# A nanobody against the helical face of AlkB

How can a binder cover a surface that is both oily and charged? On bacterial AlkB, an alpha-ketoglutarate-dependent dioxygenase, this mostly helical site mixes nonpolar side chains with acids, bases and amides. Burying the former sheds water favorably, while burying the latter is costly unless they find partners.

Target sequence: MASQQDFLFAAEESYPLAMDNADVRYYPQFIADSKAWLPALQQQIQWRQDSIKVYGKQQPIPRLNAWYGDEGIHYAYSGLQLQHHNWCPVLAELRAMLEQKLGLRFNSVLANYYRNGQDSVGWHSDNEKELGPEPIIASLSFGDTRRFSFRSNSQPRSTSHIDLASGSLLLMQGGTQQHWQHQLAKTQQVSVQGRINLTFRRIVASR

Starting nanobody sequence: EVQLVESGGGLVQAGGSLRLSCVASGINYRIPFMAWYRQPPGNERDWVATIYYESTYYADSVKGRFTVSRDNAKNTLYLQMNSLEPEDTATYYCWDVTKDIWGQGTLVTVSS

The two are predicted to dock like this:
Amino acid sequence: MASQQDFLFAAEESYPLAMDNADVRYYPQFIADSKAWLPALQQQIQWRQDSIKVYGKQQPIPRLNAWYGDEGIHYAYSGLQLQHHNWCPVLAELRAMLEQKLGLRFNSVLANYYRNGQDSVGWHSDNEKELGPEPIIASLSFGDTRRFSFRSNSQPRSTSHIDLASGSLLLMQGGTQQHWQHQLAKTQQVSVQGRINLTFRRIVASR
Amino acid sequence: EVQLVESGGGLVQAGGSLRLSCVASGINYRIPFMAWYRQPPGNERDWVATIYYESTYYADSVKGRFTVSRDNAKNTLYLQMNSLEPEDTATYYCWDVTKDIWGQGTLVTVSS
Repeated sequence: MASQQDFLFAAEESYPLAMDNADVRYYPQFIADSKAWLPALQQQIQWRQDSIKVYGKQQPIPRLNAWYGDEGIHYAYSGLQLQHHNWCPVLAELRAMLEQKLGLRFNSVLANYYRNGQDSVGWHSDNEKELGPEPIIASLSFGDTRRFSFRSNSQPRSTSHIDLASGSLLLMQGGTQQHWQHQLAKTQQVSVQGRINLTFRRIVASR
Repeated sequence: EVQLVESGGGLVQAGGSLRLSCVASGINYRIPFMAWYRQPPGNERDWVATIYYESTYYADSVKGRFTVSRDNAKNTLYLQMNSLEPEDTATYYCWDVTKDIWGQGTLVTVSS
């Protein structure tokens, strides 16, 4: 009898994105079924809506967020000093799964909740000094599929798009944050479920 | 090695009740984060309920009718199904969410 375990240990399918000077790999089905995870993420994460300064004016970010990580880490984002929580159980389990399957280590996660198509994040790179020169970013998605876009810094017409499905992983390494920006644009598609994104990172000590 | 074995399925009339069990076997195996899924005939597997330590979560279609519970001493997950409807006819699977291990399923048939 073929066991369920043999079936489930097959290598996760993934493919690279064609992006010069970057190392971006997409795993469409990294989590076997994301529906079991989604309610725990929605209810355990302490969601809030931070504000940032845009052209000298305080504005709420167009999404909810929360930051979790190891004791003693520090991170500033768009002029906002993020206050982090200690790992909650569901995020610690996802970190352990990522570390086991990828052979990588993470000490923080930024959670984003895009409640509907009007929630978004504009063009940016994850290139703050606290992340080091070649950040390794593991981005898990749950809920609605949303289009994620890349734009090259040196070749502005070079763009890449990918629809980030529930249960998927986007792994960004190498020169990706140095040479490319990314965004999650607003969409006219209405959704009652929303999308949760978990962006696992390794914060290096600031000196 | 870990195995999950579902039992308790069968034929029941609409309005009836049934209790499914999922026994986890394995040395020092624990089941803090488990889910029930179901696959109706000719359809894809769909989420029913999750138990995460002390917290329980349910799909809208089963809220108020189904209850998930766990007996840690017996390493057994339960699904109590009340007020069954023909739409509940499916093969029911338990799933260890953390280890990504599925049982083989148990068939529930609800007759009208």

All structures and outcomes here are model predictions, plausible but unconfirmed by experiment. Numbering is sequential along each chain, without an antibody scheme. Each variant is compared with the reference, the best design so far.

## The patch around target Trp37

Binder Phe33, in CDR1, rests against target Trp37, while Tyr53, in CDR2, has no steady contact. Does combining F33L with Y53H improve binding?

No, predicted binding declines, and the model finds no reliable placement for the binder. Leucine may be a poor substitute for a flat ring against tryptophan, though His53 could share the blame.

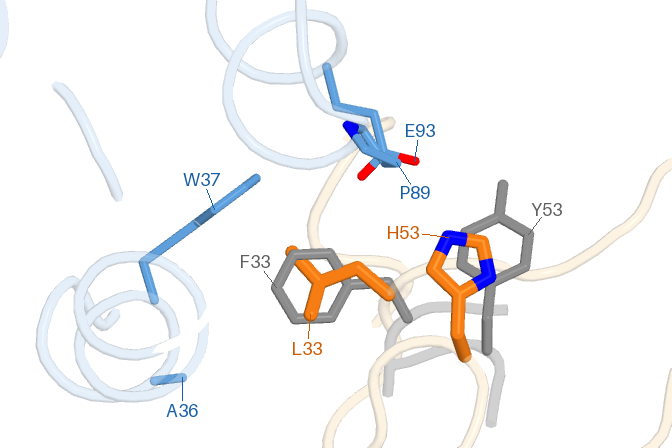
F33L and Y53H near target Trp37, Pro89 and Glu93, with old side chains gray, new ones orange and target residues blue. These views use one predicted model apiece and draw its polar contacts as dashes; a bond that most other predictions lack is treated as absent in the text.

F33E replaces the same ring, and T98M changes a CDR3 threonine that grazes target Glu93. Do they affect binding at all?

Yes, they are predicted to weaken it, leaving the docking uncertain. A carboxylate probably suits neither the target's Trp37 nor its acidic Glu93.

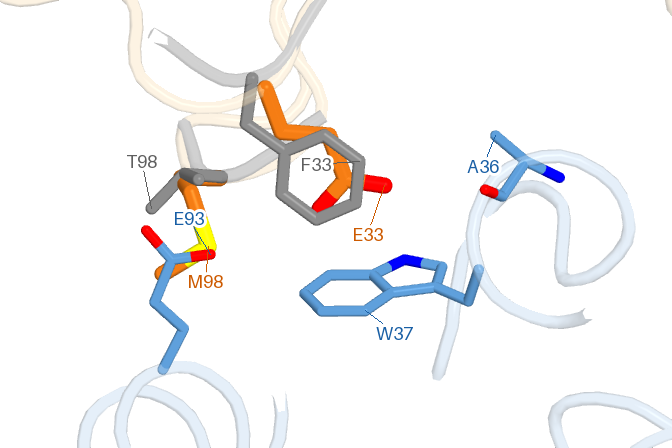
T98M and F33E near target Trp37 and Glu93, overlaid on the reference pose.

Could F33H, again opposite target Trp37, tighten the hold together with D100P, whose CDR3 aspartate only brushes target Ala32?

No, the modelled hold is looser, with no settled arrangement. Histidine is aromatic but smaller and more polar, and proline may distort the loop.

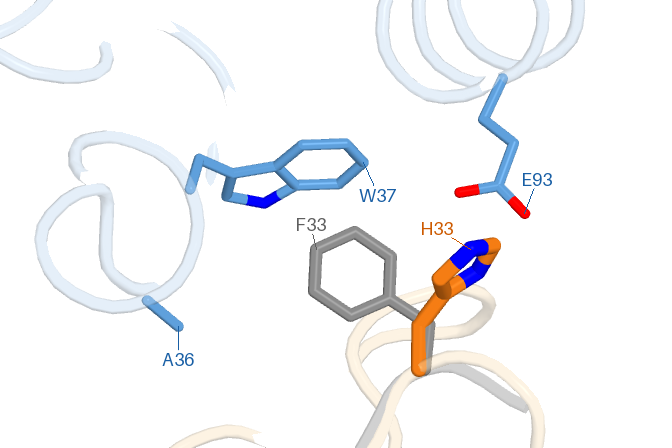
F33H near target Trp37 and Glu93, overlaid on the reference pose.

## CDR2 and the neighboring loops

Binder Tyr52 lies against target Gln44, Pro89 and Val90, hydrogen bonding to the backbone of the last two. Trp95, in CDR3, covers target Ala32, Asp33 and Ala36. Does Y52K with W95K improve binding?

No, computed binding declines, and no dependable complex emerges. Flexible, charged lysines probably replace the broad packing surfaces poorly.

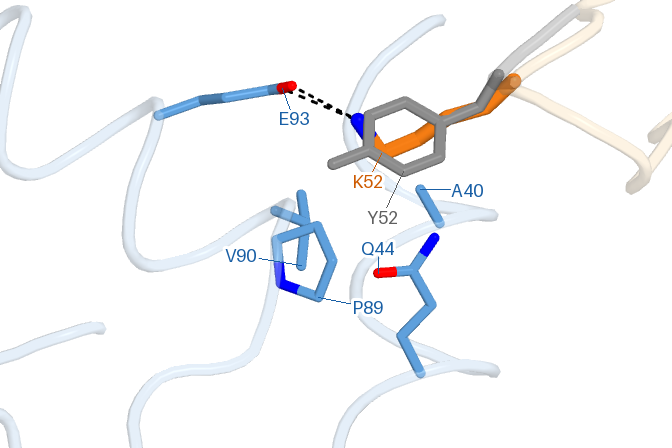
Y52K near target Gln44, Pro89 and Val90.

F33G strips away the binder side chain facing target Trp37, and I101M alters a CDR3 residue without steady contact. Does binding change?

Yes, it is expected to weaken, and the binder's position becomes unclear. Glycine would leave the tryptophan without its packing partner, the likelier cause.

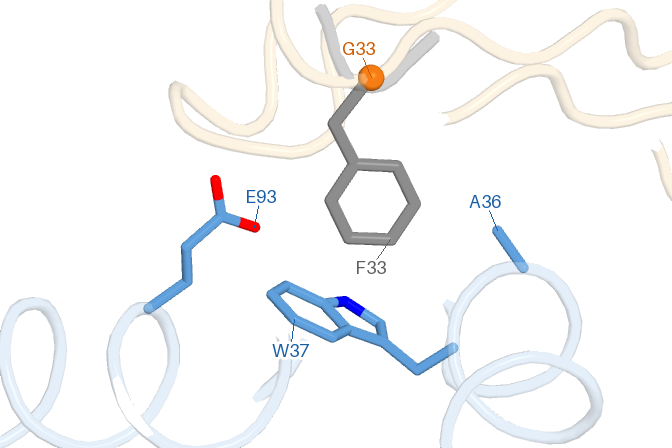
F33G near target Ala36 and Trp37, overlaid on the reference pose.

Binder Tyr57, in CDR2, spans target Pro39, Ala40 and Gln43, while Val97, in CDR3, meets target Trp37. Could Y57L with V97P give a tighter hold?

No, the prediction is a looser hold and an unresolved orientation. Leucine may cover the helix less well, or proline may bend CDR3 unfavorably.

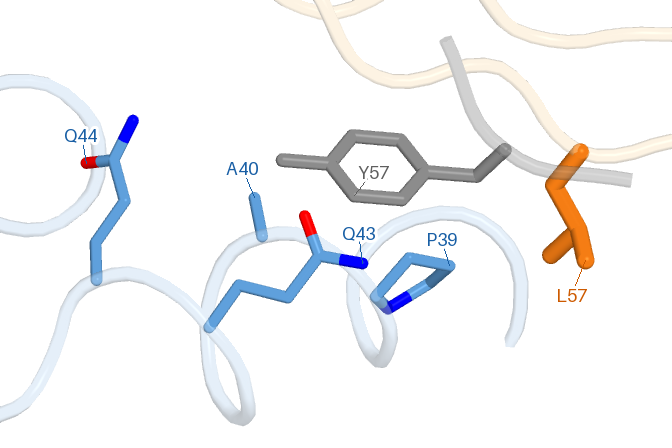
Y57L near target Pro39, Ala40 and Gln43.

Is binding improved by Y57N, at that same helix contact, plus A35I, where the CDR1 alanine just reaches target Ala36?

No, predicted binding falls, without a trustworthy docking. Asparagine offers little nonpolar surface, and isoleucine may crowd a tight space.

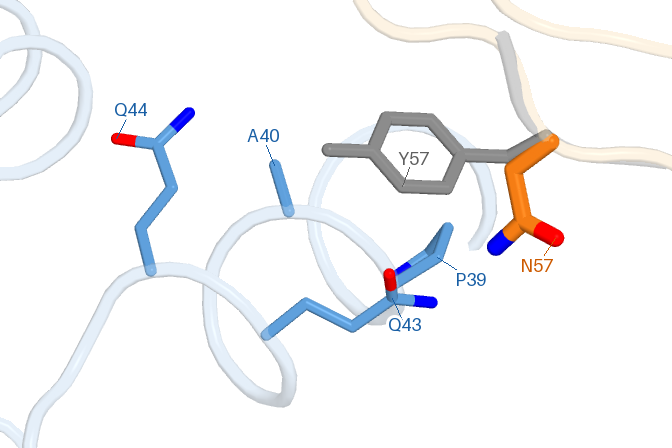
Y57N near target Pro39, Ala40 and Gln43, overlaid on the reference pose.

Binder Pro32, in CDR1, has no steady contact, whereas Tyr52 sits against target Gln44, Pro89 and Val90. Do P32R and Y52Q do anything to binding?

Yes, they greatly strengthen predicted binding, and this variant becomes the reference. Arg32 forms a salt bridge with target Glu93. Gln52 packs against target Pro89 and hydrogen bonds to its backbone and to Gln44.

Binder Phe33 now also reaches target Glu93, binder Tyr53 meets target Pro89, and binder Tyr57 hydrogen bonds to target Gln44. A smaller residue 52 may let the loops settle closer, but the two mutations cannot be separated.

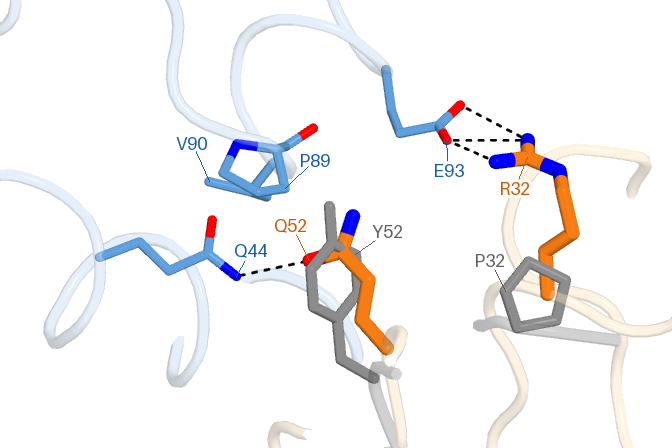
Y52Q and P32R near target Gln44, Pro89, Val90 and Glu93.

## Along the helix from target Ala36 to Gln44

Binder Tyr57 now combines its helix packing with a hydrogen bond to target Gln44, and binder Val97 touches target Ala36 and Trp37. Could Y57F with V97G tighten the hold?

No, the computed hold is far looser, with no convincing placement. Phenylalanine lacks the bonding hydroxyl and glycine removes nonpolar bulk, so either could be responsible.

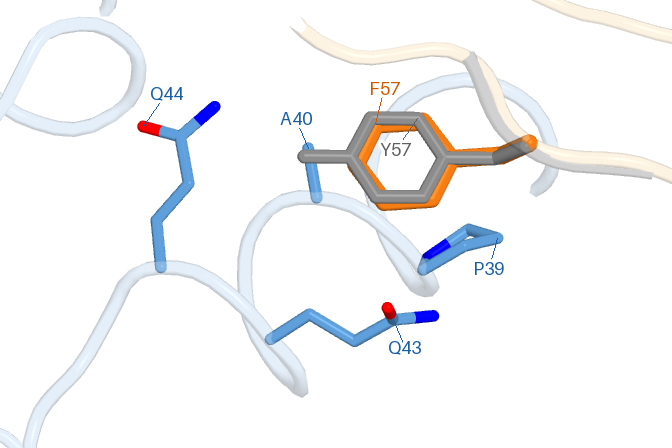
Y57F near target Pro39, Gln43 and Gln44, overlaid on the reference pose.

Binder Thr50, in CDR2, hydrogen bonds to the backbone of target Ala36. Does T50I improve binding when joined by Y57I, which replaces the partner of target Gln44?

No, predicted binding drops sharply, and the docking is uncertain. Neither isoleucine side chain can hydrogen bond, which may leave polar target groups unsatisfied.

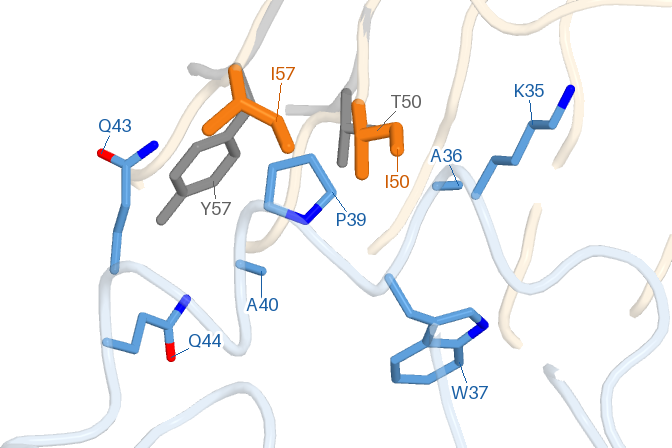
Y57I and T50I near target Ala36, Pro39 and Gln44, overlaid on the reference pose.

## Between target Pro89 and Asp33

Binder Gln52 bonds to target Gln44 and the Pro89 backbone, while binder Trp95 covers target Ala32, Asp33 and Ala36. Do Q52L and W95F affect binding?

Yes, modelled binding strengthens, and both mutations enter the reference. Leu52 nestles against target Pro89 and Val90, while Phe95 touches only target Asp33. Binder Arg32 adds packing against target Glu93, though binder Thr98 leaves that residue and framework Tyr37 loses its hydrogen bond to target Asp33. Matching leucine to a nonpolar patch plausibly outweighs the lost bonds.

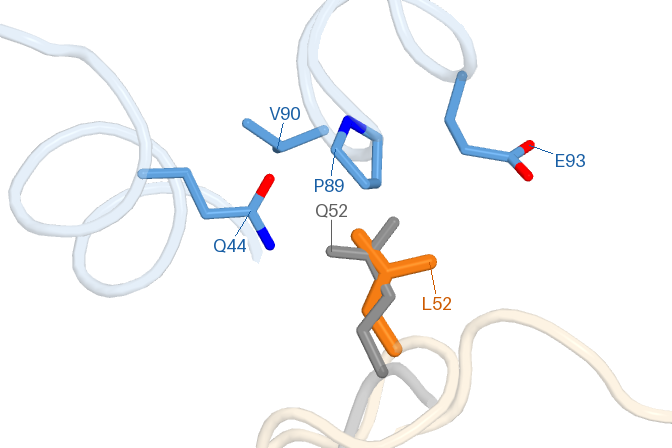
Q52L near target Gln44, Pro89 and Val90.

Binder Phe33 now contacts target Trp37, Val90 and Glu93. Binder Tyr53 leans on target Pro89 and hydrogen bonds to Glu93. Could F33W with Y53F give a tighter hold?

No, the expected hold is much looser, and no clear arrangement remains. Tryptophan may overfill the space, while Phe53 lacks the hydroxyl for bonding.

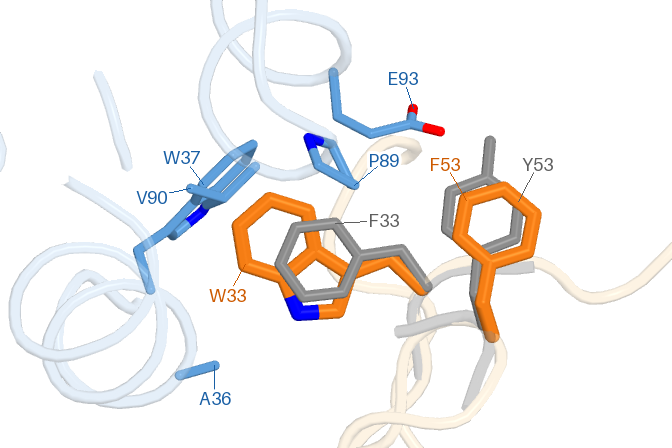
F33W and Y53F near target Trp37, Pro89 and Glu93, overlaid on the reference pose.

Binder Arg32 pairs with target Glu93, and binder Thr98 rests on target Trp37. Does R32N with T98A improve binding?

No, predicted binding is on a par, so the reference stays. Asn32 has no steady contact, Ala98 only skims target Trp37, Glu93 and Met97, and binder Phe33 loses target Val90. The salt bridge therefore seems dispensable here, perhaps because water competes for both charges.

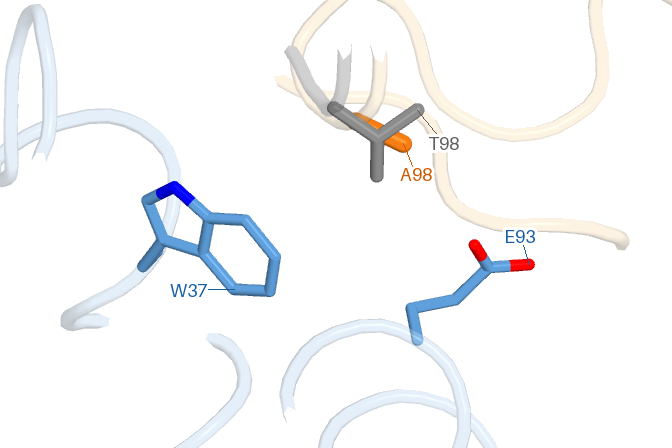
T98A near target Trp37 and Glu93.

Binder Tyr53 engages target Pro89 and Glu93, and binder Phe95 lies against target Asp33. Does Y53F with F95R change binding?

Yes, it weakens computed binding. Phe53 keeps target Pro89 but loses the Glu93 bond. Arg95 hydrogen bonds to the backbone of target Asp33 without forming a salt bridge, and binder Tyr37 loses its packing and backbone bond with target Ala36.

Either loss could matter. Since this variant still docks with Phe53, Trp33 probably contributed to the earlier, larger drop.

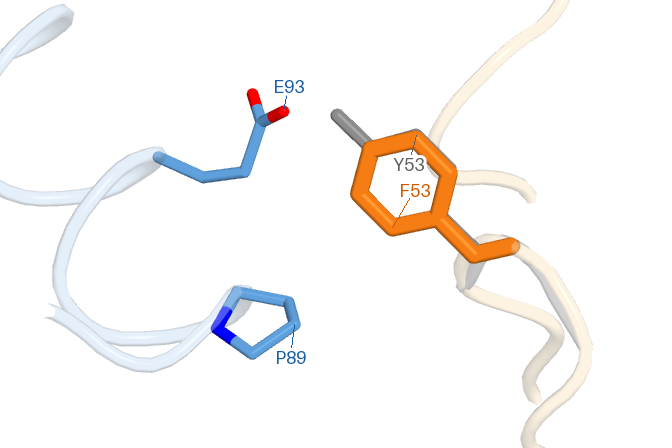
Y53F near target Pro89 and Glu93.

Binder Ala35 lightly touches target Ala36, and binder Leu52 covers target Pro89 and Val90. Could A35F with L52K tighten the hold?

No, the predicted hold loosens greatly, with no reliable complex. As in earlier variants, bulk at binder position 35 may clash, and lysine at 52 would bring charge to a nonpolar patch.

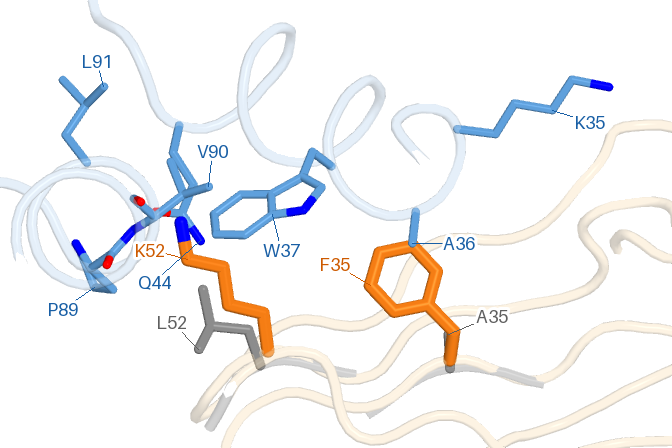
L52K and A35F near target Ala36, Pro89 and Val90, overlaid on the reference pose.

F33Q replaces the binder ring among target Trp37, Val90 and Glu93, and Y53V replaces the one at target Pro89 and Glu93. Is binding improved?

No, modelled binding declines steeply, and the binder has no settled position. Losing both rings probably leaves this region poorly filled.

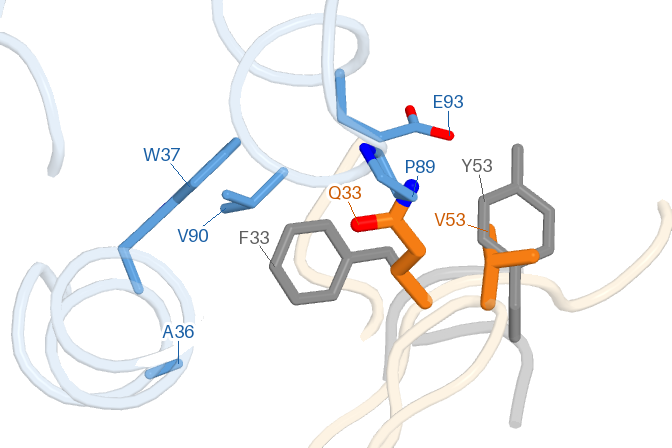
F33Q and Y53V near target Trp37, Pro89 and Glu93, overlaid on the reference pose.

Binder Arg32 forms its salt bridge with target Glu93, and binder Phe95 touches target Asp33. Do R32K and F95W do anything to binding?

Not really: the predicted effect is neutral, and the reference stands. Lys32 keeps the salt bridge and packing, and Trp95 again covers target Ala32, Asp33 and Ala36. Binder Tyr37 regains its bond to target Asp33, while binder Phe33 loses target Val90.

Either ring appears acceptable at 95, suggesting, without isolating it, that Leu52 drove the earlier gain.

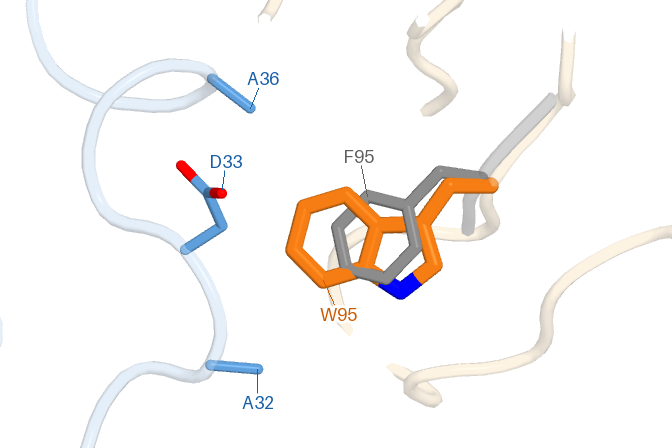
F95W near target Ala32, Asp33 and Ala36.

## The whole interface

The best design carries P32R, Y52L and W95F. Its interface is confidently modelled, and its predicted binding is far better than the starting nanobody's.

Final sequence: EVQLVESGGGLVQAGGSLRLSCVASGINYRIRFMAWYRQPPGNERDWVATILYESTYYADSVKGRFTVSRDNAKNTLYLQMNSLEPEDTATYYCFDVTKDIWGQGTLVTVSS

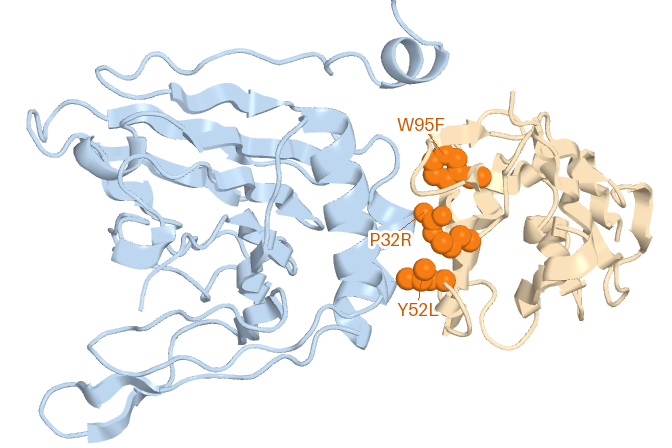
The final complex, with the target pale blue, the binder pale orange and side chains differing from the start as orange spheres.

What does this target want? Although mutations were always paired, the predictions favor nonpolar packing edged with hydrogen bonds. Binder position 33 prefers phenylalanine against target Trp37 and Val90, with Val97 alongside. Position 52 favors leucine against target Pro89 and Val90. Tyrosines at binder 53 and 57 combine packing with bonds to target Glu93 and Gln44, and binder Thr50 bonds to the target's Ala36 backbone.

The binder's framework, never mutated, also contributes: Tyr37 and Trp47 pack around target Ala36, and Asp46 pairs with target Lys35. In CDR3, binder Asp100 pairs with target Lys101, and position 95 accepts phenylalanine or tryptophan. Binder position 32 is tolerant, taking arginine, lysine or asparagine in the combinations tried.

The predictions discourage replacing binder Phe33, Tyr53 or Tyr57, enlarging Ala35, placing lysine at 52 or a positive charge at 95, and putting proline or glycine at 97.